# A nanobody against ATP synthase subunit epsilon

Our starting design is a 126-residue nanobody that sits against several strands and adjoining loops of the F0F1 ATP synthase epsilon subunit from Bdellovibrionales.

Target: MQLSLISPDKLVFNNKAVSSIAVVSTEGCLQVLKGHAPLLTTLGKGALKFYDINKKAFSSYFVEGGYLEVSPQGNVLILAETLKD

Starting nanobody: QVQLVESGGGLVQPGGSLRLSCAASGSVSKINSMGWYRQAPGKQRELVAHIIADVWIKYADSVKGRFTISRDNAKNTVYLQMNSLKPEDTAVYYCNEASISSLLKRLRGRPAYESWGQGTQVTVSS

Predicted complex (target, then binder):
């Protein structure tokens, strides 16, 4: 599955190959894996963690507000209002 | 300040095709959202398609498989190829441009500043 991360001032990365995504939505903790149903939700305050397939390692950001969408094709977009490394 | 000018509307029979163009004047950040909305008489303006940062494309369910959005950053122009047109597609089509911050406000139902074109009429009638 591929993840794209966008902040108000830049495209942080595009179509990064990931195997898992964990984030805090306004409805609680959320994990997205391959085969996840289409989803639209708003993000709260918390960690964005994902497993980077190419690096074979987890990466982490801190997100404060935003939006997450899982497409019918299983790709994921995150728009972050505030994004910290 | 971004100014948006739509073109390509017109009258077409059901099953026909049209290609809308939206030229942006000035420098538009490639990170921003650009897209198309439409408004039929007596109805609210609705999203047709948008493209965010050239990496994310979304279509309204009613147009999937029939409409294709594309963006030419060298010309600061977004296109909407409309195929298999139906009478239900009759509306004024508006081009839109929004920063990521404005888009996030809109997605949460909050007021936001966005750039809009004047609109182009599409009429699908036999």
């Amino acid at each position: 599955m591929q993840l794209s991360l966008i902040s108000p001032d830049k495209l942080v990365f595009n179509n990064k190959a990931v195997s898992s995504i964990a984030v805090v939505s306004t409805e609680g903790c959320l994990q997205v894996l391959k085969g996840h149903a289409p989803l639209l939700t708003t993000l709260g305050k918390g960690a964005l963690k994902f497993y980077d397939i190419n690096k074979k390692a987890f990466s982490s950001y801190f997100v404060e507000g935003g939006y997450l969408e899982v497409s019918p094709q299983g790709n994921v977009l995150i728009l972050a209002e505030t994004l910290k490394d | 300040q971004v100014q948006l000018v739509e073109s390509g509307g017109g009258l077409v029979q059901p099953g026909g095709s049209l290609r809308l163009s939206c030229a942006a004047s000035g420098s538009v950040s490639k990170i921003n959202s650009m897209g198309w909305y439409r408004q039929a008489p007596g109805k609210q303006r609705e999203l047709v398609a948008h493209i965010i940062a050239d990496v994310w494309i979304k279509y309204a369910d009613s147009v999937k498989g029939r409409f294709t959005i594309s963006r030419d950053n060298a010309k600061n122009t977004v296109y909407l190829q409309m195929n298999s047109l139906k009478p239900e597609d009759t509306a004024v089509y508006y081009c839109n441009e929004a920063s990521i911050s404005s888009l996030l406000k809109r997605l949460r139902g909050r007021p936001a500043y966005e750039s809009w074109g004047q609109g182009t009429q599409v009429t699908v009638s036999s």

We number each chain sequentially, without an antibody numbering scheme. All the structures and outcomes we discuss are computed, from predicted complexes assessed at the interface, and none is measured.

In CDR1, I31 rests on the target's K10. In CDR2, V55 touches the target's L11 and N14, W56 lies across its E69, S71, N75, V76 and L77, and K58 pairs with its E69. CDR3 lays I100, L103, L104 and L107 on a patch that includes the target's I6, P8, Y67 and L79, while R108 pairs with the target's E81.

We compare each step with the reference, the best design up to that point.

## Step 1: I to D at position 100

We begin in CDR3, where I100 packs against the target's I6 and P8. With aspartate there, computed binding goes down sharply, and no reliable pose emerges. A charge is probably costly against these nonpolar side chains, which offer nothing to replace the water it loses.

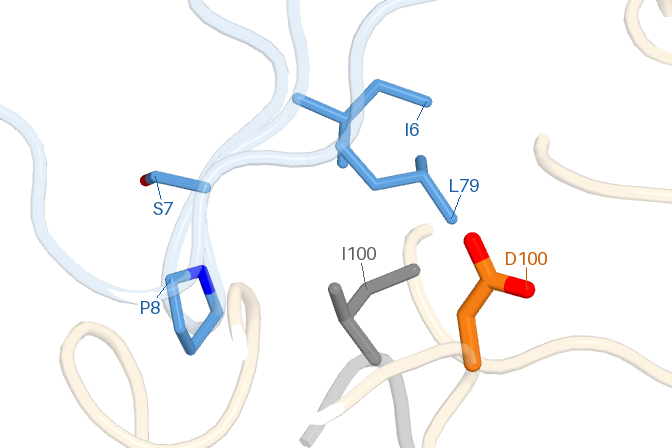
I to D at position 100, laid onto the earlier pose near the target's I6, P8 and L79, with the old side chain gray, the new one orange and target residues blue. Only one of the repeated predictions is pictured each time, with dashes for its possible hydrogen bonds; only those that persist from model to model count as bonds in the text.

## Step 2: R to K at position 108

R108 forms a salt bridge with the target's E81, and lysine carries the same charge. The modelled interaction gets stronger, so this becomes the reference. The bridge persists. Lysine's smaller tip may fit the site more easily, though the contacts do not show why it does better.

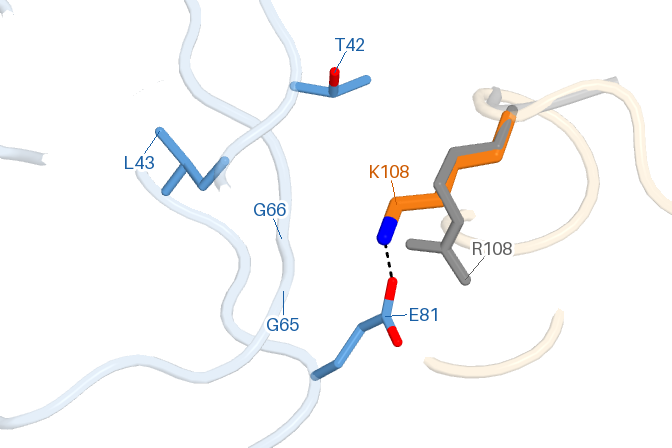
R to K at position 108, with the target's T42, G66 and E81.

## Step 3: L to P at position 103

L103 leans on the target's L79. Proline in its place is computed to be very unfavorable, and the complex cannot be modelled with confidence. Proline has less reach, lacks a backbone NH and restricts the chain, so it may both remove a hydrophobic contact and distort CDR3.

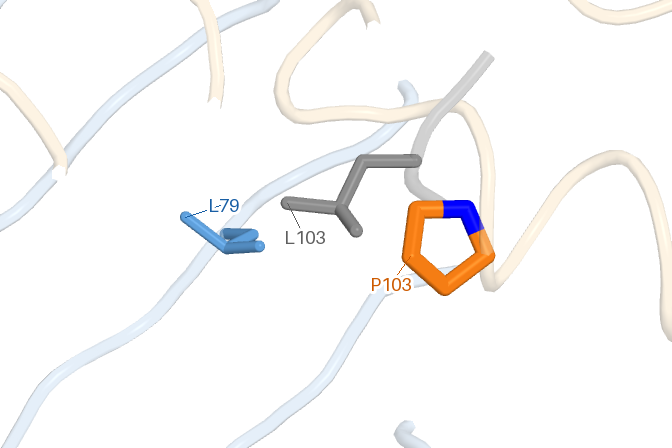
L to P at position 103, laid onto the earlier pose beside the target's L79.

## Step 4: S to T at position 101, L to I at position 104

S101 only grazes the target's P8, while L104 covers its G66, Y67, L79 and E81. Computed binding goes up, and we carry both mutations forward.

T101 still just brushes P8. I104 trades the target's Y67 for A80, and the binder's I100 now also reaches the target's S7. CDR3 may be seated better, but we cannot divide the credit between the mutations.

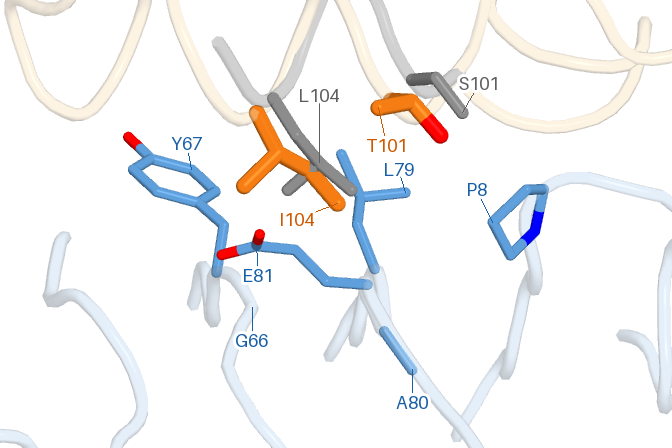
S to T at position 101 and L to I at position 104, with the target's P8, Y67, L79 and A80.

## Step 5: K to E at position 58

Now we reverse a charge in CDR2, where K58 forms a salt bridge with the target's E69. Computed binding stays about level, and the reference stands. E58 puts one negative charge close to another, yet there is no evident cost. Perhaps the bridge contributes little, as is common for pairs exposed to water.

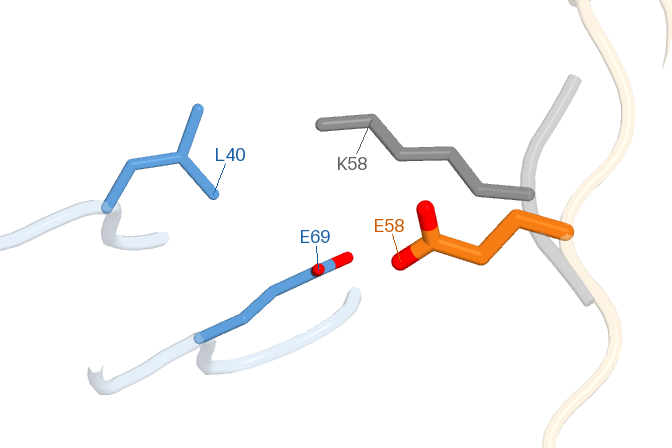
K to E at position 58, with the target's L40 and E69.

## Step 6: D to G at position 54, K to E at position 58

Here the same reversal, at the lysine paired with the target's E69, joins a mutation at D54, which has no consistent contact with the target. The modelled interaction gets stronger, and both mutations enter the reference.

G54 makes no lasting contact either, and E58 again sits near E69. Since E58 alone changes little, the gain seems to need G54, by itself or in combination. Glycine may let CDR2 turn with less strain.

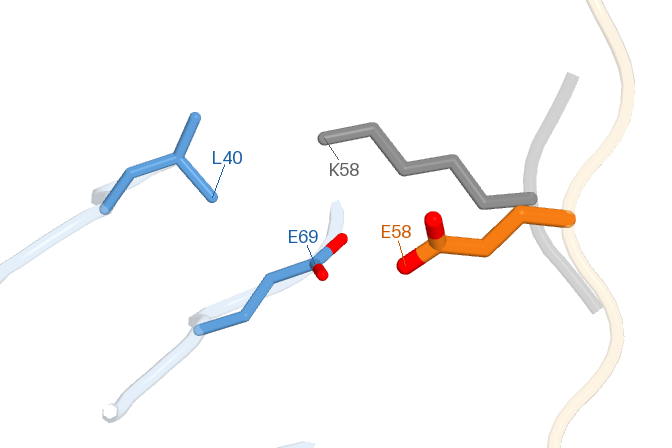
K to E at position 58, one of this step's mutations, with the target's L40 and E69.

## Step 7: I to E at position 31, V to L at position 55

In the reference, I31 touches the target's D9 and K10, and V55 its L11 and N14. This pair is computed to be strongly unfavorable.

Both new residues keep those partners, and the binder's I52 and I100 now pack on the target's L79. Glutamate beside D9 may be repelled despite the nearby K10, or leucine may fit poorly; this step alone cannot tell us which.

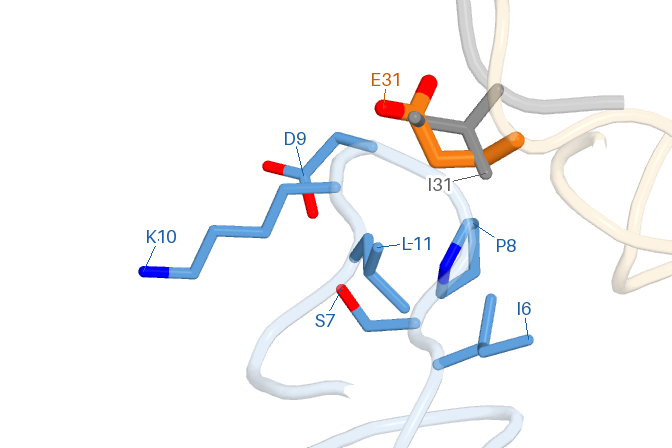
I to E at position 31, with the target's P8, D9 and K10.

## Step 8: I to R at position 104, L to F at position 107

I104 lies on the target's G66, L79 and E81, and L107 on its Y67. Computed binding goes down steeply.

R104 bridges to E81 but leaves L79, and the binder's K108 loses its own bridge to E81. F107 spreads across the target's L40, T42 and Y67. Arginine seems to give up hydrophobic packing merely to take over an existing charge pair, though the ring may share the blame.

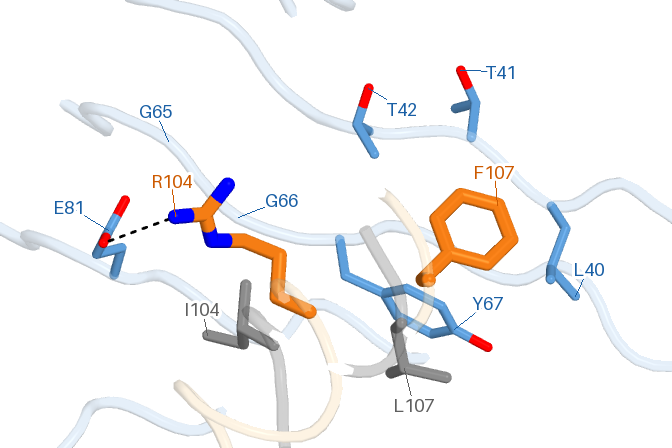
I to R at position 104 and L to F at position 107, with the target's T42, G66, Y67 and E81.

## Step 9: L to G at position 107

This step removes the side chain of L107, which rests on the target's Y67. The modelled interaction gets weaker. G107 barely reaches the target's T42 and Y67, and a new contact between the binder's I100 and the target's L79 does not compensate. Leucine probably helps by covering the tyrosine ring, and glycine may also loosen the backbone.

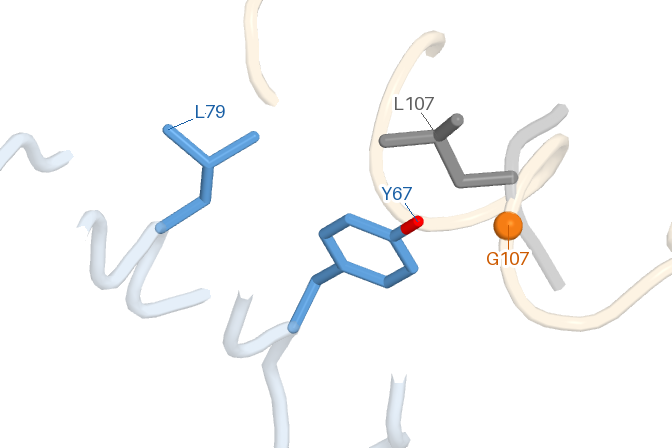
L to G at position 107, with the target's Y67 and L79.

## Step 10: I to T at position 52, L to S at position 107

I52 lightly touches the target's I6, L77 and L79, and L107 packs on its Y67. We see computed binding go down by a large margin.

T52 still skims I6 and L79, and S107 still meets Y67. Both mutations put a small polar group against largely hydrophobic surface, a plausible cost that we cannot assign to either one.

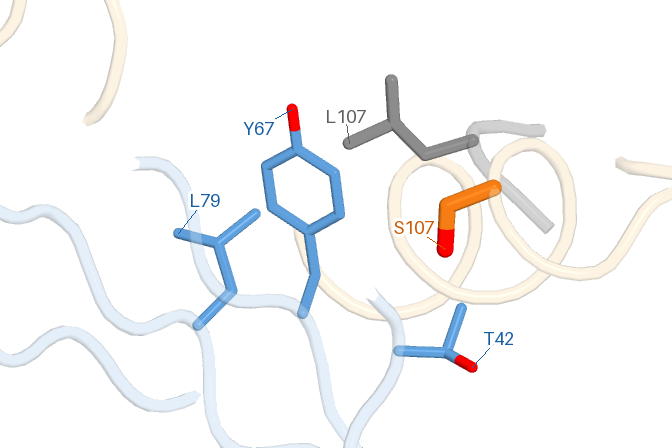
L to S at position 107, with the target's T42, Y67 and L79.

## Step 11: I to D at position 31, E to L at position 58

I31 sits against the target's D9 and K10, while E58 lies near its E69. The modelled interaction gets much weaker, with no trustworthy pose from which to read contacts. Both designs with an acid at position 31 fare badly, which would fit repulsion from D9, but each carries a second mutation.

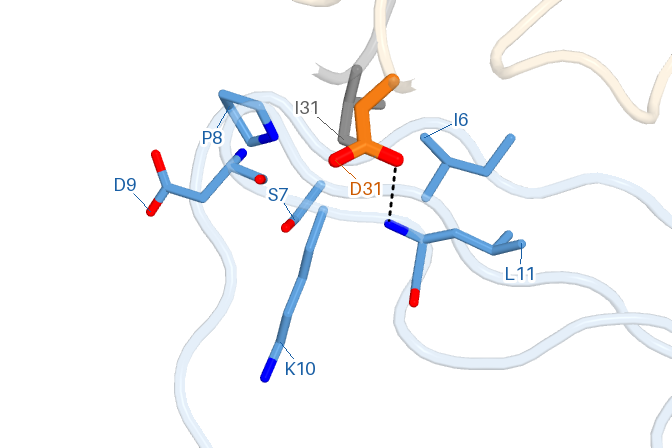
I to D at position 31, with the target's P8, D9 and K10.

## Step 12: V to L at position 55

Now we change only V55, which touches the target's L11 and N14. Leucine is computed to be unfavorable. It keeps both partners, so the cause may be shape, with the shorter valine fitting more snugly. The loss is smaller than in step 7, suggesting that E31 adds a penalty there.

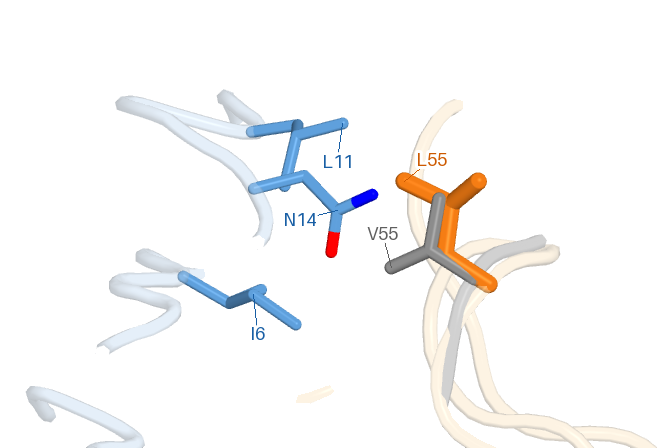
V to L at position 55, with the target's I6, L11 and N14.

## Step 13: I to L at position 52, K to R at position 108

I52 grazes the target's I6, L77 and L79, and K108 touches its T42 while bridging to E81. Conservative as both mutations are, computed binding goes down a long way.

L52 packs on L79, and R108 keeps both of lysine's contacts. Step 2 suggests that arginine accounts for some of the loss, but the contacts do not explain its size.

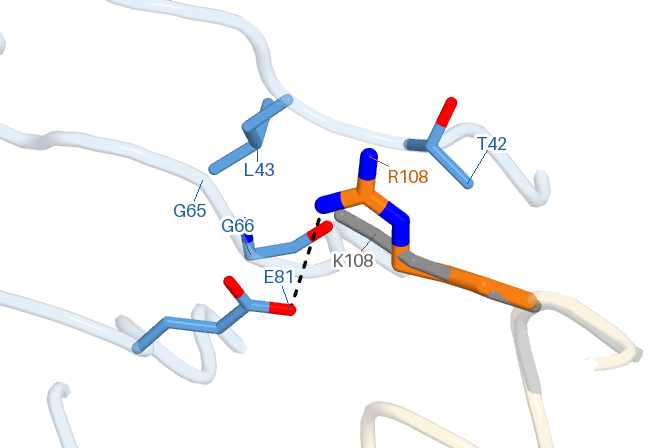
K to R at position 108, with the target's T42, G66 and E81.

## Step 14: I to V at position 100, K to Y at position 108

I100 covers the target's I6, S7 and P8, and K108 engages its T42 and E81. The modelled interaction gets weaker.

V100 no longer reaches I6. Y108 packs on T42 and G66 and hydrogen-bonds to the target backbone at L43 and G66, but the salt bridge is gone. Either loss could outweigh the new bonds.

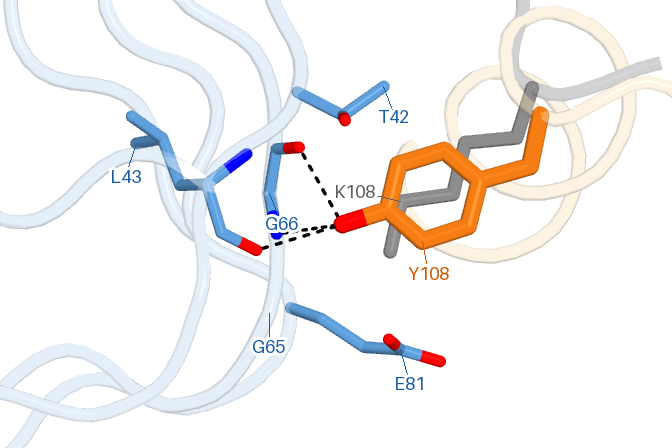
K to Y at position 108, with the target's T42, L43, G66 and E81.

## Step 15: W to Y at position 56

W56 stretches over the target's S71, N75, V76 and L77. With tyrosine, computed binding is essentially unchanged, and the reference keeps tryptophan.

Y56 holds on to L77 and picks up the target's S4. The binder's I52, A53 and K108 gain contacts with the target's I6, L11 and G66, respectively. An aromatic ring on L77 may be enough, with small shifts making up the difference.

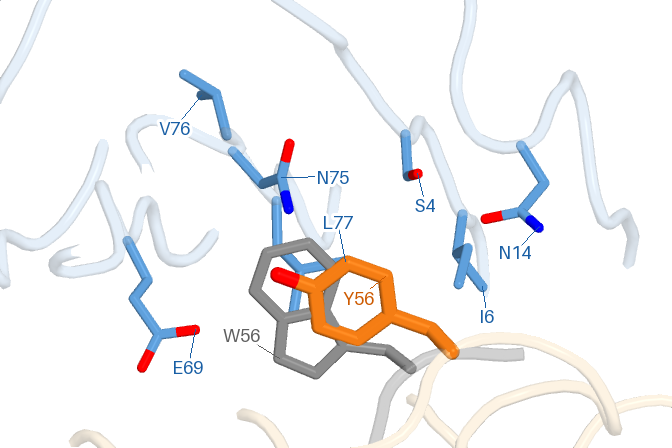
W to Y at position 56, with the target's S4, N75, V76 and L77.

## Step 16: V to N at position 55, K to N at position 108

V55 contacts the target's L11 and N14, and K108 its T42 and E81. Together, the two asparagines are computed to be unfavorable.

N55 keeps N14 but loses L11. N108 stays on T42 and hydrogen-bonds to the target's G66 backbone, while the binder's R110 takes over the bridge to E81. These polar contacts apparently fail to replace what valine and lysine provide.

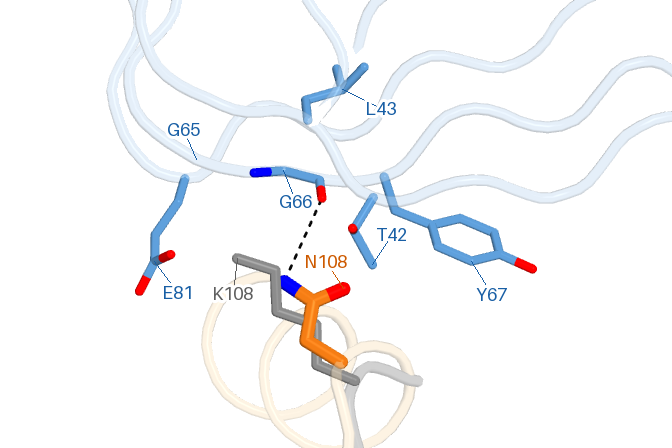
K to N at position 108, with the target's T42, G66 and E81.

## Step 17: I to F at positions 100 and 104

I100 lies on the target's I6, S7 and P8, and I104 on its G66, L79 and E81. With two phenylalanines, the modelled interaction gets far weaker.

F100 extends to the target's L79 and A80, while F104 leaves L79 for Y67. The binder's L103 also loses L79. The rings probably crowd the patch and displace their neighbor.

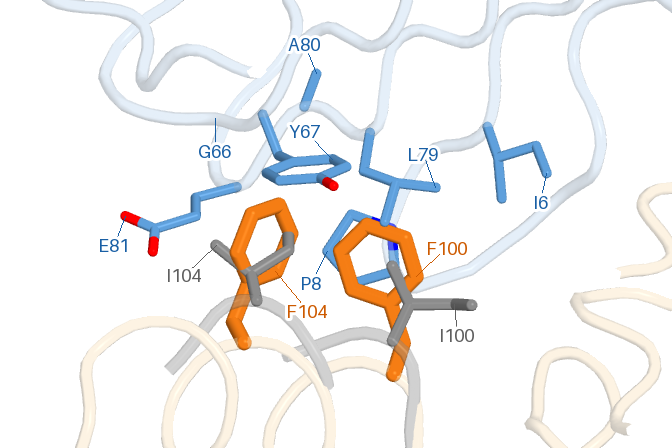
I to F at positions 100 and 104, with the target's I6, P8, Y67 and L79.

## Step 18: E to K at position 58, L to Y at position 103

E58 sits near the target's E69, and L103 packs on its L79. Computed binding goes down heavily.

K58 only brushes the target's L40 and E69, without restoring the salt bridge. Y103 stays on L79, but the binder's I100 loses the target's S7. Given step 5, we might suspect the bulky tyrosine, although the background has changed and neither mutation is isolated here.

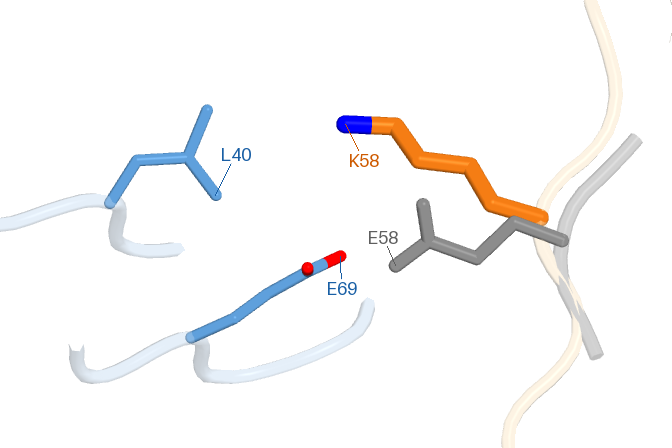
E to K at position 58, with the target's L40 and E69.

## The resulting design

The best design overall comes from step 6. It carries D to G at position 54, K to E at 58, S to T at 101, L to I at 104 and R to K at 108. Its predicted binding is far stronger than at the start, and its interface is modelled with confidence.

Final nanobody: QVQLVESGGGLVQPGGSLRLSCAASGSVSKINSMGWYRQAPGKQRELVAHIIAGVWIEYADSVKGRFTISRDNAKNTVYLQMNSLKPEDTAVYYCNEASITSLIKRLKGRPAYESWGQGTQVTVSS

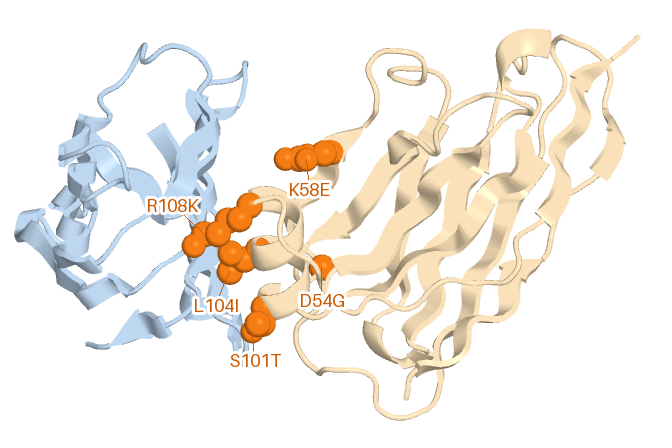
The whole final complex, with the target pale blue, the binder pale orange and the side chains that differ from the start as orange spheres.

## What this target wants

The predictions favor medium-sized aliphatic side chains in CDR3: I100 on the target's I6, S7 and P8, L103 and I104 around its L79, and L107 on its Y67. Beside them, they prefer lysine at binder position 108, paired with the target's E81.

Elsewhere on the binder, they favor keeping I31 by the target's D9 and K10, I52 near its L79, V55 on its L11, and tryptophan or tyrosine at position 56 on its L77. G54 appears helpful without a steady contact, at least alongside E58, and the salt bridge to the target's E69 looks dispensable.

They warn against aspartate at binder position 100, proline at 103, glycine at 107 and leucine at 55. Less certainly, because these mutations come in pairs, they discourage acids at 31, and large rings or added polar groups in the CDR3 hydrophobic cluster. In these models, a close fit seems to count for more than extra contacts.